# Tuning a nanobody against an Aureobasidium kinase domain

The starting design was a 124-residue nanobody that set all three CDR loops against a serine-threonine/tyrosine-protein kinase catalytic domain-containing protein from Aureobasidium. All structures and outcomes here come from computation, not measurement.

Target: MEVPILTTQPLFANGEPTGRGLIAFGMDGYIIPMGPASVMKIPKLDATILPDGSLEPDKDNAWKVDGLEIEKEVYRRLHGVIGLASCLNISTNGLELEYYRNGDLEDFVKNNPAPAWTQRLDWIMQVVDFVAACHDRKVLWFDIALRNILLADDWTIRAIDFANSTAAPLDADLDVTDWDGYTSKVELLHVANVIYSISRWEKFQTDCVYEEEWPSADTFPDIRDLVLGQIISQAWQRQYSNILELRHTLRSSQDEEGEP

Starting nanobody: QVQLQESGGGLVQAGGSLRLSCATSTHISDLRAVAWFRQAPGKEREFVAVLFMASGSTDYANSVKNRFTISRDNAKNTVYLQMNSLKPEDTAVYYCAARQRVRYGYTPEAFSNWGQGTQVTVSS

Predicted starting complex, target first:
Amino acid sequence: MEVPILTTQPLFANGEPTGRGLIAFGMDGYIIPMGPASVMKIPKLDATILPDGSLEPDKDNAWKVDGLEIEKEVYRRLHGVIGLASCLNISTNGLELEYYRNGDLEDFVKNNPAPAWTQRLDWIMQVVDFVAACHDRKVLWFDIALRNILLADDWTIRAIDFANSTAAPLDADLDVTDWDGYTSKVELLHVANVIYSISRWEKFQTDCVYEEEWPSADTFPDIRDLVLGQIISQAWQRQYSNILELRHTLRSSQDEEGEP
Amino acid sequence: QVQLQESGGGLVQAGGSLRLSCATSTHISDLRAVAWFRQAPGKEREFVAVLFMASGSTDYANSVKNRFTISRDNAKNTVYLQMNSLKPEDTAVYYCAARQRVRYGYTPEAFSNWGQGTQVTVSS
């Protein structure tokens, strides 16, 4: 007797099964190619195909629908921010985004040798500047990771995936407010992990969401041979109060080293 | 830091109706989700219903589907639970809970902000 193999069936928001051509994108979205230059992001709605052939929608589909609505709001709030992925249209159907043929930085690190330090430093500066712009507009990105940093044709970074982000009230003080335990300070941990990953040319990531669950010092890899090791260490040791302090220290350290 | 206050509980005959209210201290559009849980004596707190604020989507425990309806009034910063066709098994303390960011699942551990609870008693 054969045990049935259960598979998943992607759904449109109206509950109808989708056709072919969907590409899963993280846990939150499906991508539909719209042409050579653009894709449509829709919520990742799935059903389990039961042994009798009927469909049982995933209980988390409601979270995915809600997440896309939040992501639409984040794209509106961050409109014009340098380093934001190009959003071509926002509709009830989803988000139409520019297609970035160079892919994401996680795959790029995995599949390519390290580029020159000057290029890596430029990417690091762009990530820090983008997160600073998010915080300036009261957005906590949440998913600060190499997989969510795409590379444009001109090799500048493009940030994506805001379904888990927080668009806080515009009068919020991010330095002293949390959102279910998540804070702007935890974002600094994730930024430091990205700085490390680009510097070392090796992915490093933590799953920390709460300040009280901050990784212990023995979790972090050695940084003594890295140009930005002190800045990475200071962020991992919780020495920065906000992204502006980290950015200031980064810029100051490069001014000293870059002097002719 | 969100403050939640339930009201509207009481004693009702089987087959009757009650409407519970959950007033929030912040604009409810700033929340990701508001849910109702309930706890009968000697039992664990269980999921009843959830409203997702950005999408307006709702979900319900199987035991209350088609009898209970969750809704909101943005102007009053209030979420409601309309309970119809009440049964003695619905007797419990009902809690309003809120979350400000994504966390999958409908368990009590997924919610960080809770009200004090309101008693619902359904007599036979």
């Amino acid at each position: 007797m054969e045990v049935p193999i259960l598979t998943t069936q992607p759904l449109f928001a109206n509950g109808e099964p989708t056709g072919r051509g969907l590409i899963a994108f993280g846990m939150d979205g499906y991508i539909i190619p719209m042409g050579p230059a653009s894709v449509m992001k829709i919520p990742k709605l799935d059903a389990t195909i039961l042994p009798d052939g009927s469909l049982e929608p995933d209980k988390d589909n409601a979270w995915k629908v809600d997440g896309l609505e939040i992501e639409k709001e984040v794209y509106r709030r961050l409109h014009g921010v340098i380093g934001l992925a190009s959003c071509l249209n926002i509709s009830t159907n989803g988000l139409e985004l520019e297609y970035y043929r160079n892919g994401d930085l996680e795959d790029f690190v995995k599949n390519n040798p390290a580029p020159a330090w000057t290029q890596r430093l430029d990417w690091i500066m762009q990530v820090v500047d983008f997160v600073a712009a998010c915080h300036d507009r009261k957005v906590l990105w949440f998913d600060i990771a190499l997989r969510n940093i795409l590379l444009a044709d001109d090799w500048t970074i493009r940030a994506i995936d805001f379904a888990n982000s927080t668009a806080a009230p515009l009068d919020a003080d991010l330095d002293v407010t949390d959102w279910d335990g998540y804070t702007s300070k935890v974002e600094l941990l994730h930024v430091a992990n990205v700085i490390y990953s680009i510097s070392r040319w090796e992915k490093f990531q933590t799953d920390c969401v709460y300040e009280e669950e901050w990784p212990s010092a023995d979790t972090f890899p050695d940084i003594r041979d890295l140009v930005l090791g002190q800045i990475i260490s200071q962020a991992w040791q919780r020495q920065y109060s906000n992204i502006l302090e980290l950015r200031h220290t980064l810029r100051s350290s490069q001014d000293e080293e870059g002097e002719p | 830091q969100v403050q939640l206050q339930e009201s509207g509980g009481g004693l009702v005959q089987a087959g009757g109706s009650l409407r519970l209210s959950c007033a929030t201290s912040t604009h409810i559009s700033d929340l990701r989700a508001v849910a109702w849980f309930r706890q009968a004596p000697g039992k664990e707190r269980e999921f009843v219903a959830v409203l997702f604020m950005a999408s307006g989507s709702t979900d319900y425990a199987n035991s209350v589907k088609n009898r209970f309806t969750i809704s909101r009034d943005n102007a009053k910063n209030t979420v409601y639970l309309q309970m119809n066709s009440l049964k003695p098994e619905d007797t419990a303390v009902y809690y309003c809970a809120a979350r400000q960011r994504v966390r999958y699942g409908y368990t009590p551990e997924a919610f960080s902000n809770w009200g004090q609870g309101t008693q619902v008693t359904v007599s036979s």

With each chain numbered sequentially, the binder's CDR1 and CDR2 lay along a helical stretch of the target. Binder R32 formed a salt bridge with target D66, binder A54 and S55 hydrogen-bonded to the same aspartate, and binder A33, F52, R99, Y104 and Y106 gathered around target W63. CDR3 also reached a target loop, where binder Q100, R101, S112 and N113 hydrogen-bonded to D180.

## A54K and G105L

The predicted effect of A54K with G105L was weaker binding. In CDR2, the lysine kept alanine's contacts and added a salt bridge to target E73. In CDR3, the leucine found no steady partner where glycine had grazed target D60 and W63. Binder A33 lost target W63, and binder Q100 and R101 loosened their hold on target D180. Either change could have been responsible.

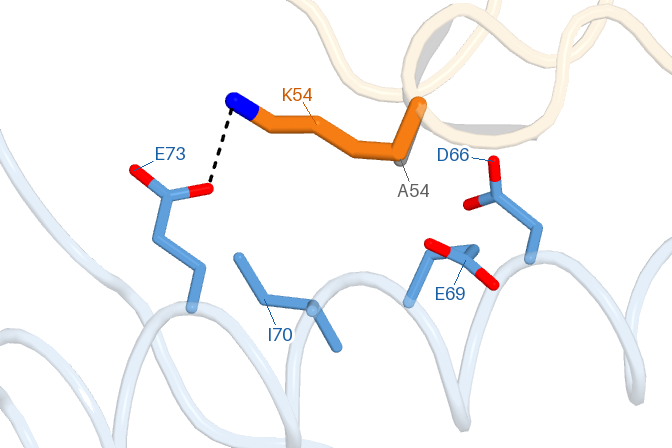
A54K near target D66, I70 and E73, with the old side chain gray, the new one orange and target residues blue. Here and below, any dashes link polar atoms that lie close in one sampled model; a bond that most other predictions lack is treated as absent in the text.

## R101K

With R101K, engagement was predicted to be impaired. The CDR3 arginine had lain against target F142, W179, D180 and Y182, hydrogen-bonding to the backbone of W179 and D180. Lysine kept the charge but lost those bonds and the F142 and W179 contacts, suggesting that the broad guanidinium group, with its several donors, mattered.

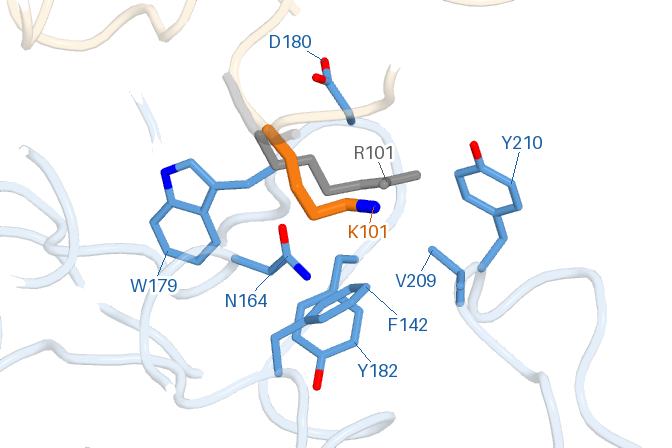
R101K among target F142, W179, D180 and Y182.

## S57A

Applied to the best design so far, still the starting one, S57A was computed to be about neutral and was not kept. This CDR2 serine only brushed target A62 and V65, and alanine made no lasting contact, so there was probably little to lose.

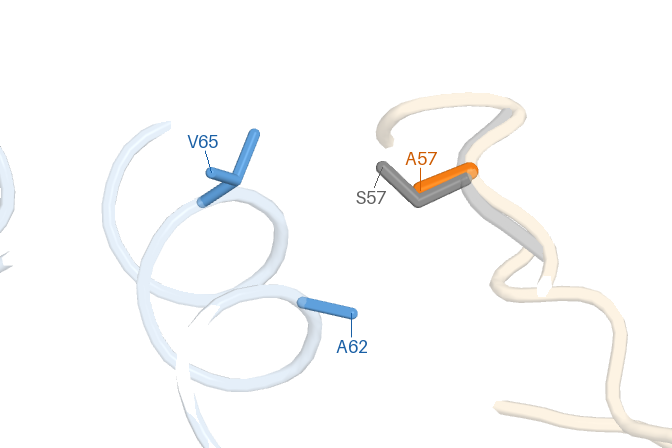
S57A beside target A62 and V65.

## S55N and D59Q

S55N with D59Q appeared to compromise modelled binding severely. The variant could not be placed reliably on the target. In CDR2, S55 had fitted against target V65 and D66, bonding to the aspartate through both backbone and side chain, while binder D59 hardly reached target K59. That made the serine the likelier loss, though the pair could not settle it.

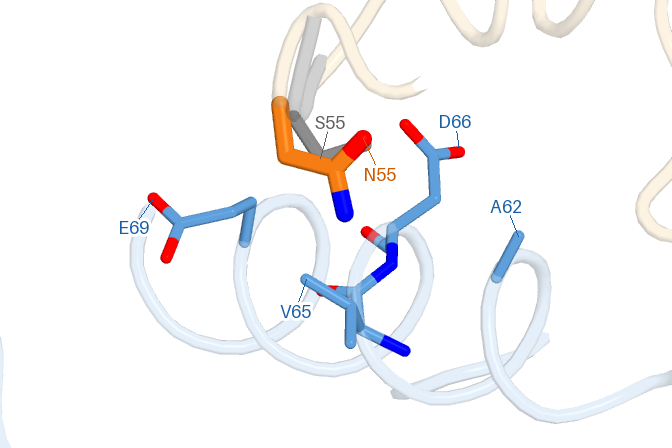
S55N near target V65 and D66, with the variant laid onto the earlier design's pose.

## R101Y

Next came R101Y, which was predicted to hurt binding. The ring rested against target T166, W179, D180 and Y182 but made none of arginine's hydrogen bonds. Bulk apparently could not replace them, even with new packing from binder S55 and R103.

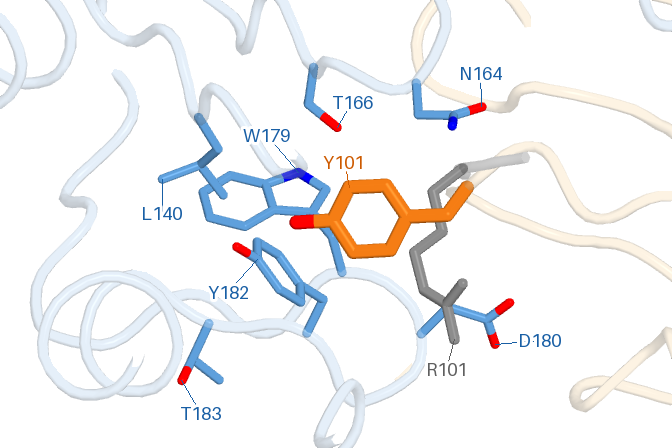
R101Y among target T166, W179, D180 and Y182.

## R101S and Y106V

The computed outlook for R101S with Y106V was negative. Serine hydrogen-bonded to target D180 but no longer reached the surrounding aromatics. Further along CDR3, valine gave up tyrosine's bond to the target K59 backbone and its packing on W63. Both shortenings removed contacts, so neither could be singled out.

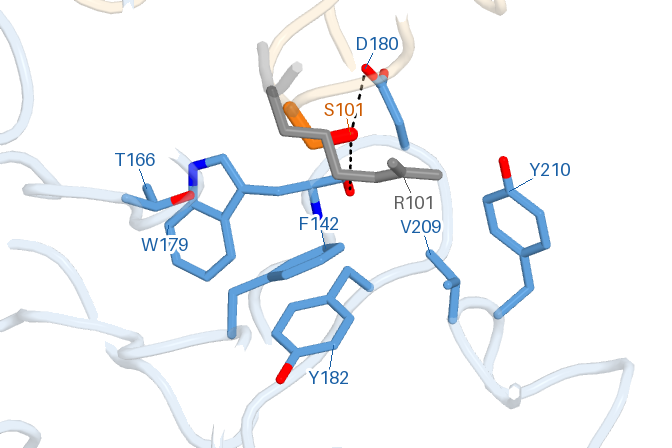
R101S near target W179, D180 and Y182.

## F52L and A54G

F52L with A54G was expected to weaken binding. Leucine touched the same target residues as phenylalanine, A62, W63 and D66, though perhaps less snugly than a flat ring. Glycine kept the backbone bond to target D66 but had no methyl to offer I70. Binder R32 gained a bond to the target S165 backbone, while binder Y106 lost its bond to target K59.

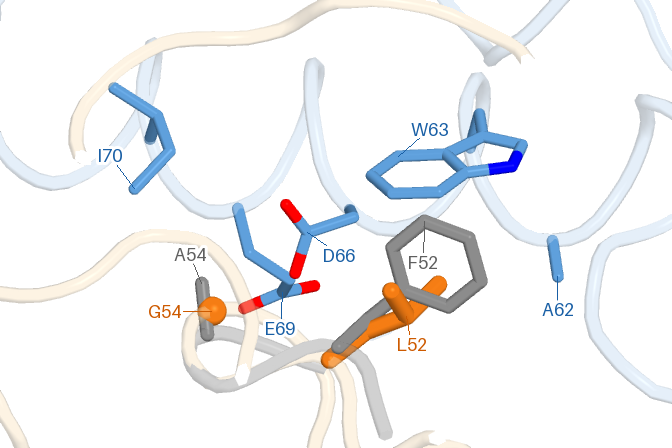
F52L and A54G along target A62, W63, D66 and I70.

## R32I

On taking R32I, the binder was predicted to engage far less well, and no dependable pose emerged. The CDR1 arginine had paired with target D66 and leaned on I70. Isoleucine is short and uncharged, so the missing salt bridge was the probable cause.

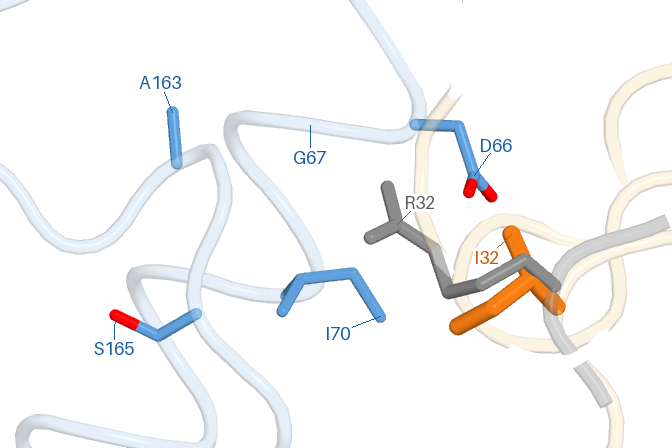
R32I near target D66 and I70.

## F52Y and R99A

F52Y with R99A was computed to favor binding, and the pair was carried forward. Tyrosine kept phenylalanine's three target partners. At the start of CDR3, alanine gave up arginine's packing on target W63 and only skimmed D180. Binder R32 gained a bond to the target A163 backbone, binder S55 and S57 added packing, and binder A33 lost target W63. The interface may have settled differently, but neither change could be credited from this variant alone.

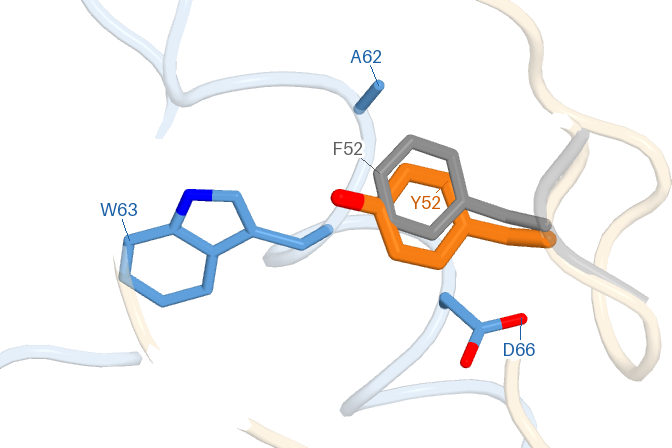
F52Y against target A62, W63 and D66.

## S112V

S112V appeared to boost modelled binding and joined the best design so far. Late in CDR3, serine had both hydrogen-bonded to and packed against target D180, whereas valine only packed. The contacts did not explain the gain, though that bond was evidently dispensable.

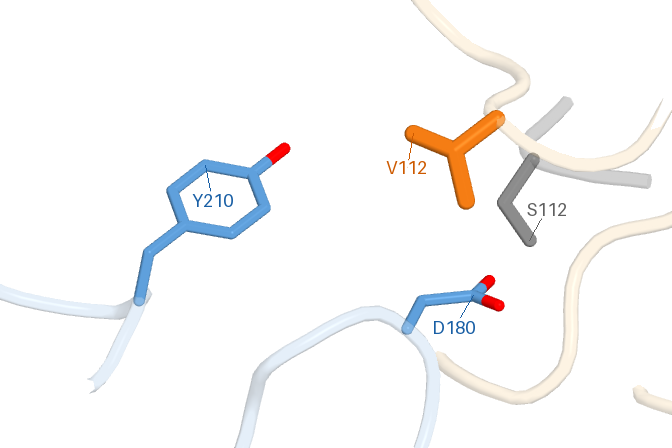
S112V near target D180 and Y210.

## S55L

Then came S55L, predicted to hurt binding badly, with no trustworthy pose. Serine had nestled against target V65, D66 and E69. Leucine cannot supply the side-chain bond to target D66 and was probably too bulky so close to the helix.

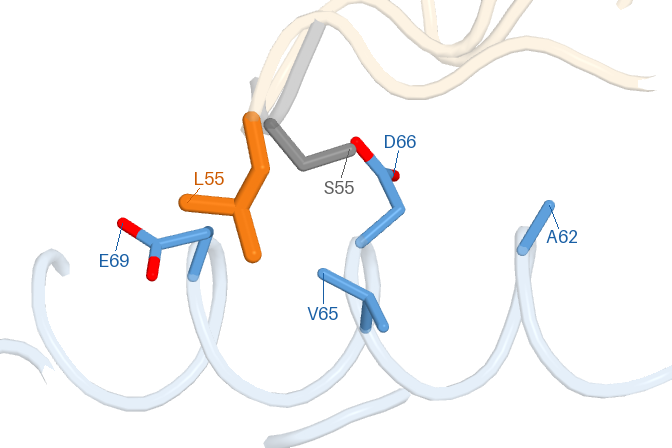
S55L near target V65, D66 and E69, with the variant laid onto the earlier design's pose.

## S55N and Y106F

The predicted outlook for S55N with Y106F was strongly negative, again without a reliable pose. Phenylalanine lacks the hydroxyl with which binder Y106 could bond to the target K59 backbone. Still, every variant replacing binder S55 had fared this poorly, suggesting that even a polar amide could not match serine's fit against target D66.

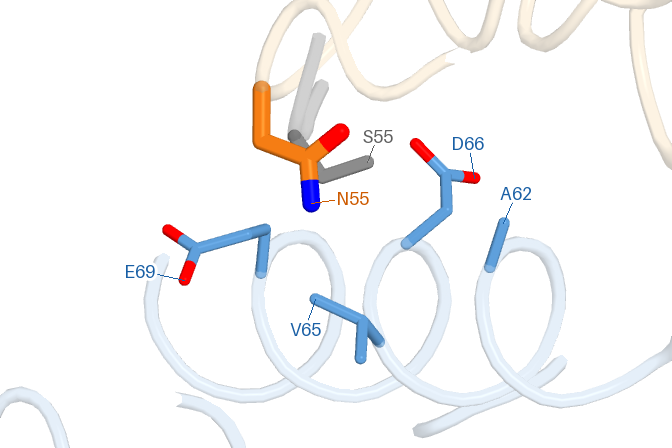
S55N beside target V65, D66 and E69.

## A54P and R101I

The expected effect of A54P with R101I was a drop in binding. Proline, having no backbone NH, lost the bond to target D66, along with the I70 contact. Isoleucine still lay against target W179, D180 and Y182, and its own backbone bonded to D180, but arginine's bonds to the target backbone were gone. Either loss could have contributed.

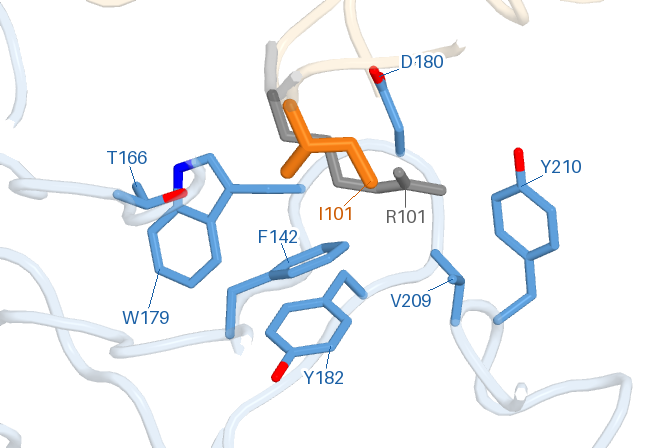
R101I among target W179, D180 and Y182.

## Y104Q

With Y104Q, engagement was predicted to be roughly preserved, and the change was not kept. In this background the CDR3 tyrosine made only glancing contact with target W63 and N164. Glutamine bonded to target D60 and packed on W63, which binder V102 now also touched, yet the added contacts brought no clear advantage.

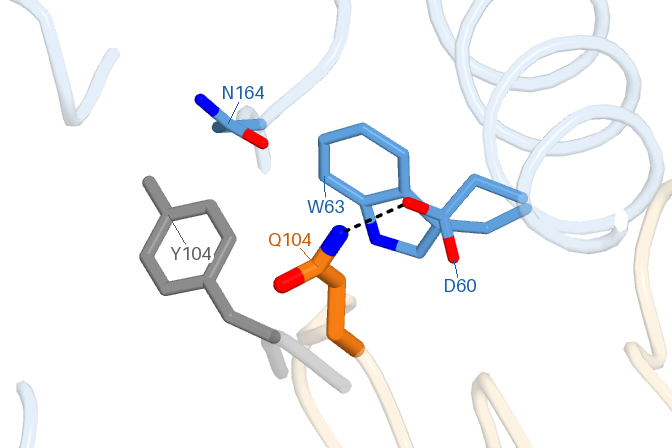
Y104Q near target D60, W63 and N164.

## Y52F

Restoring phenylalanine with Y52F was predicted to favor binding and was kept. The ring still met target A62, W63 and D66. Binder A33 regained target W63, binder R101 bonded to target Y210 and binder Y104 reached target K64, while binder S55, S57 and R101 each shed a packing contact. The hydroxyl thus seemed a liability, implying that the earlier paired gain came from R99A.

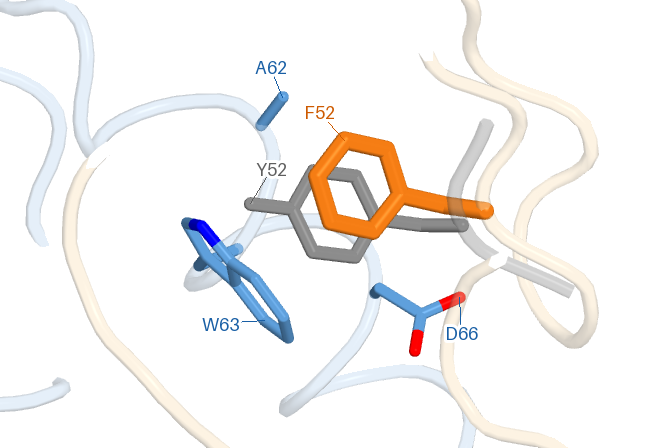
Y52F against target A62, W63 and D66.

## The final design

The best design overall differed from the start only by R99A and S112V. It was predicted to bind far better, with a confidently modelled interface.

Final nanobody: QVQLQESGGGLVQAGGSLRLSCATSTHISDLRAVAWFRQAPGKEREFVAVLFMASGSTDYANSVKNRFTISRDNAKNTVYLQMNSLKPEDTAVYYCAAAQRVRYGYTPEAFVNWGQGTQVTVSS

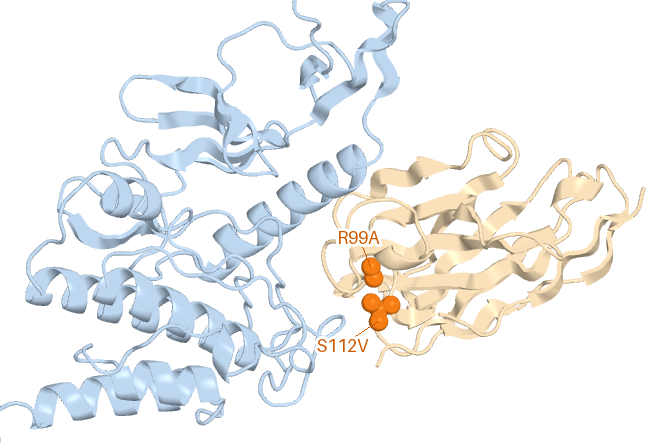
The final complex, target pale blue and binder pale orange, with the side chains that differ from the start as orange spheres.

## What this target wants

The predictions favor a binder that holds two aspartates. At target D66, they favor arginine at binder position 32 for the salt bridge and a compact serine at 55, with alanine at 54 offering a backbone bond and a methyl for target I70. Phenylalanine at binder 52 suits the neighboring target W63. At target W179 and D180, they favor arginine at binder 101 to hydrogen-bond to the backbone, supported by binder Q100 and N113, with alanine at 99 and valine at 112.

They most strongly disfavor enlarging binder S55 or losing binder R32, and no substitute for binder R101 matched it. Binder positions 57 and 104 each tolerated the one change tried. Extra contacts alone were a poor guide to predicted improvement.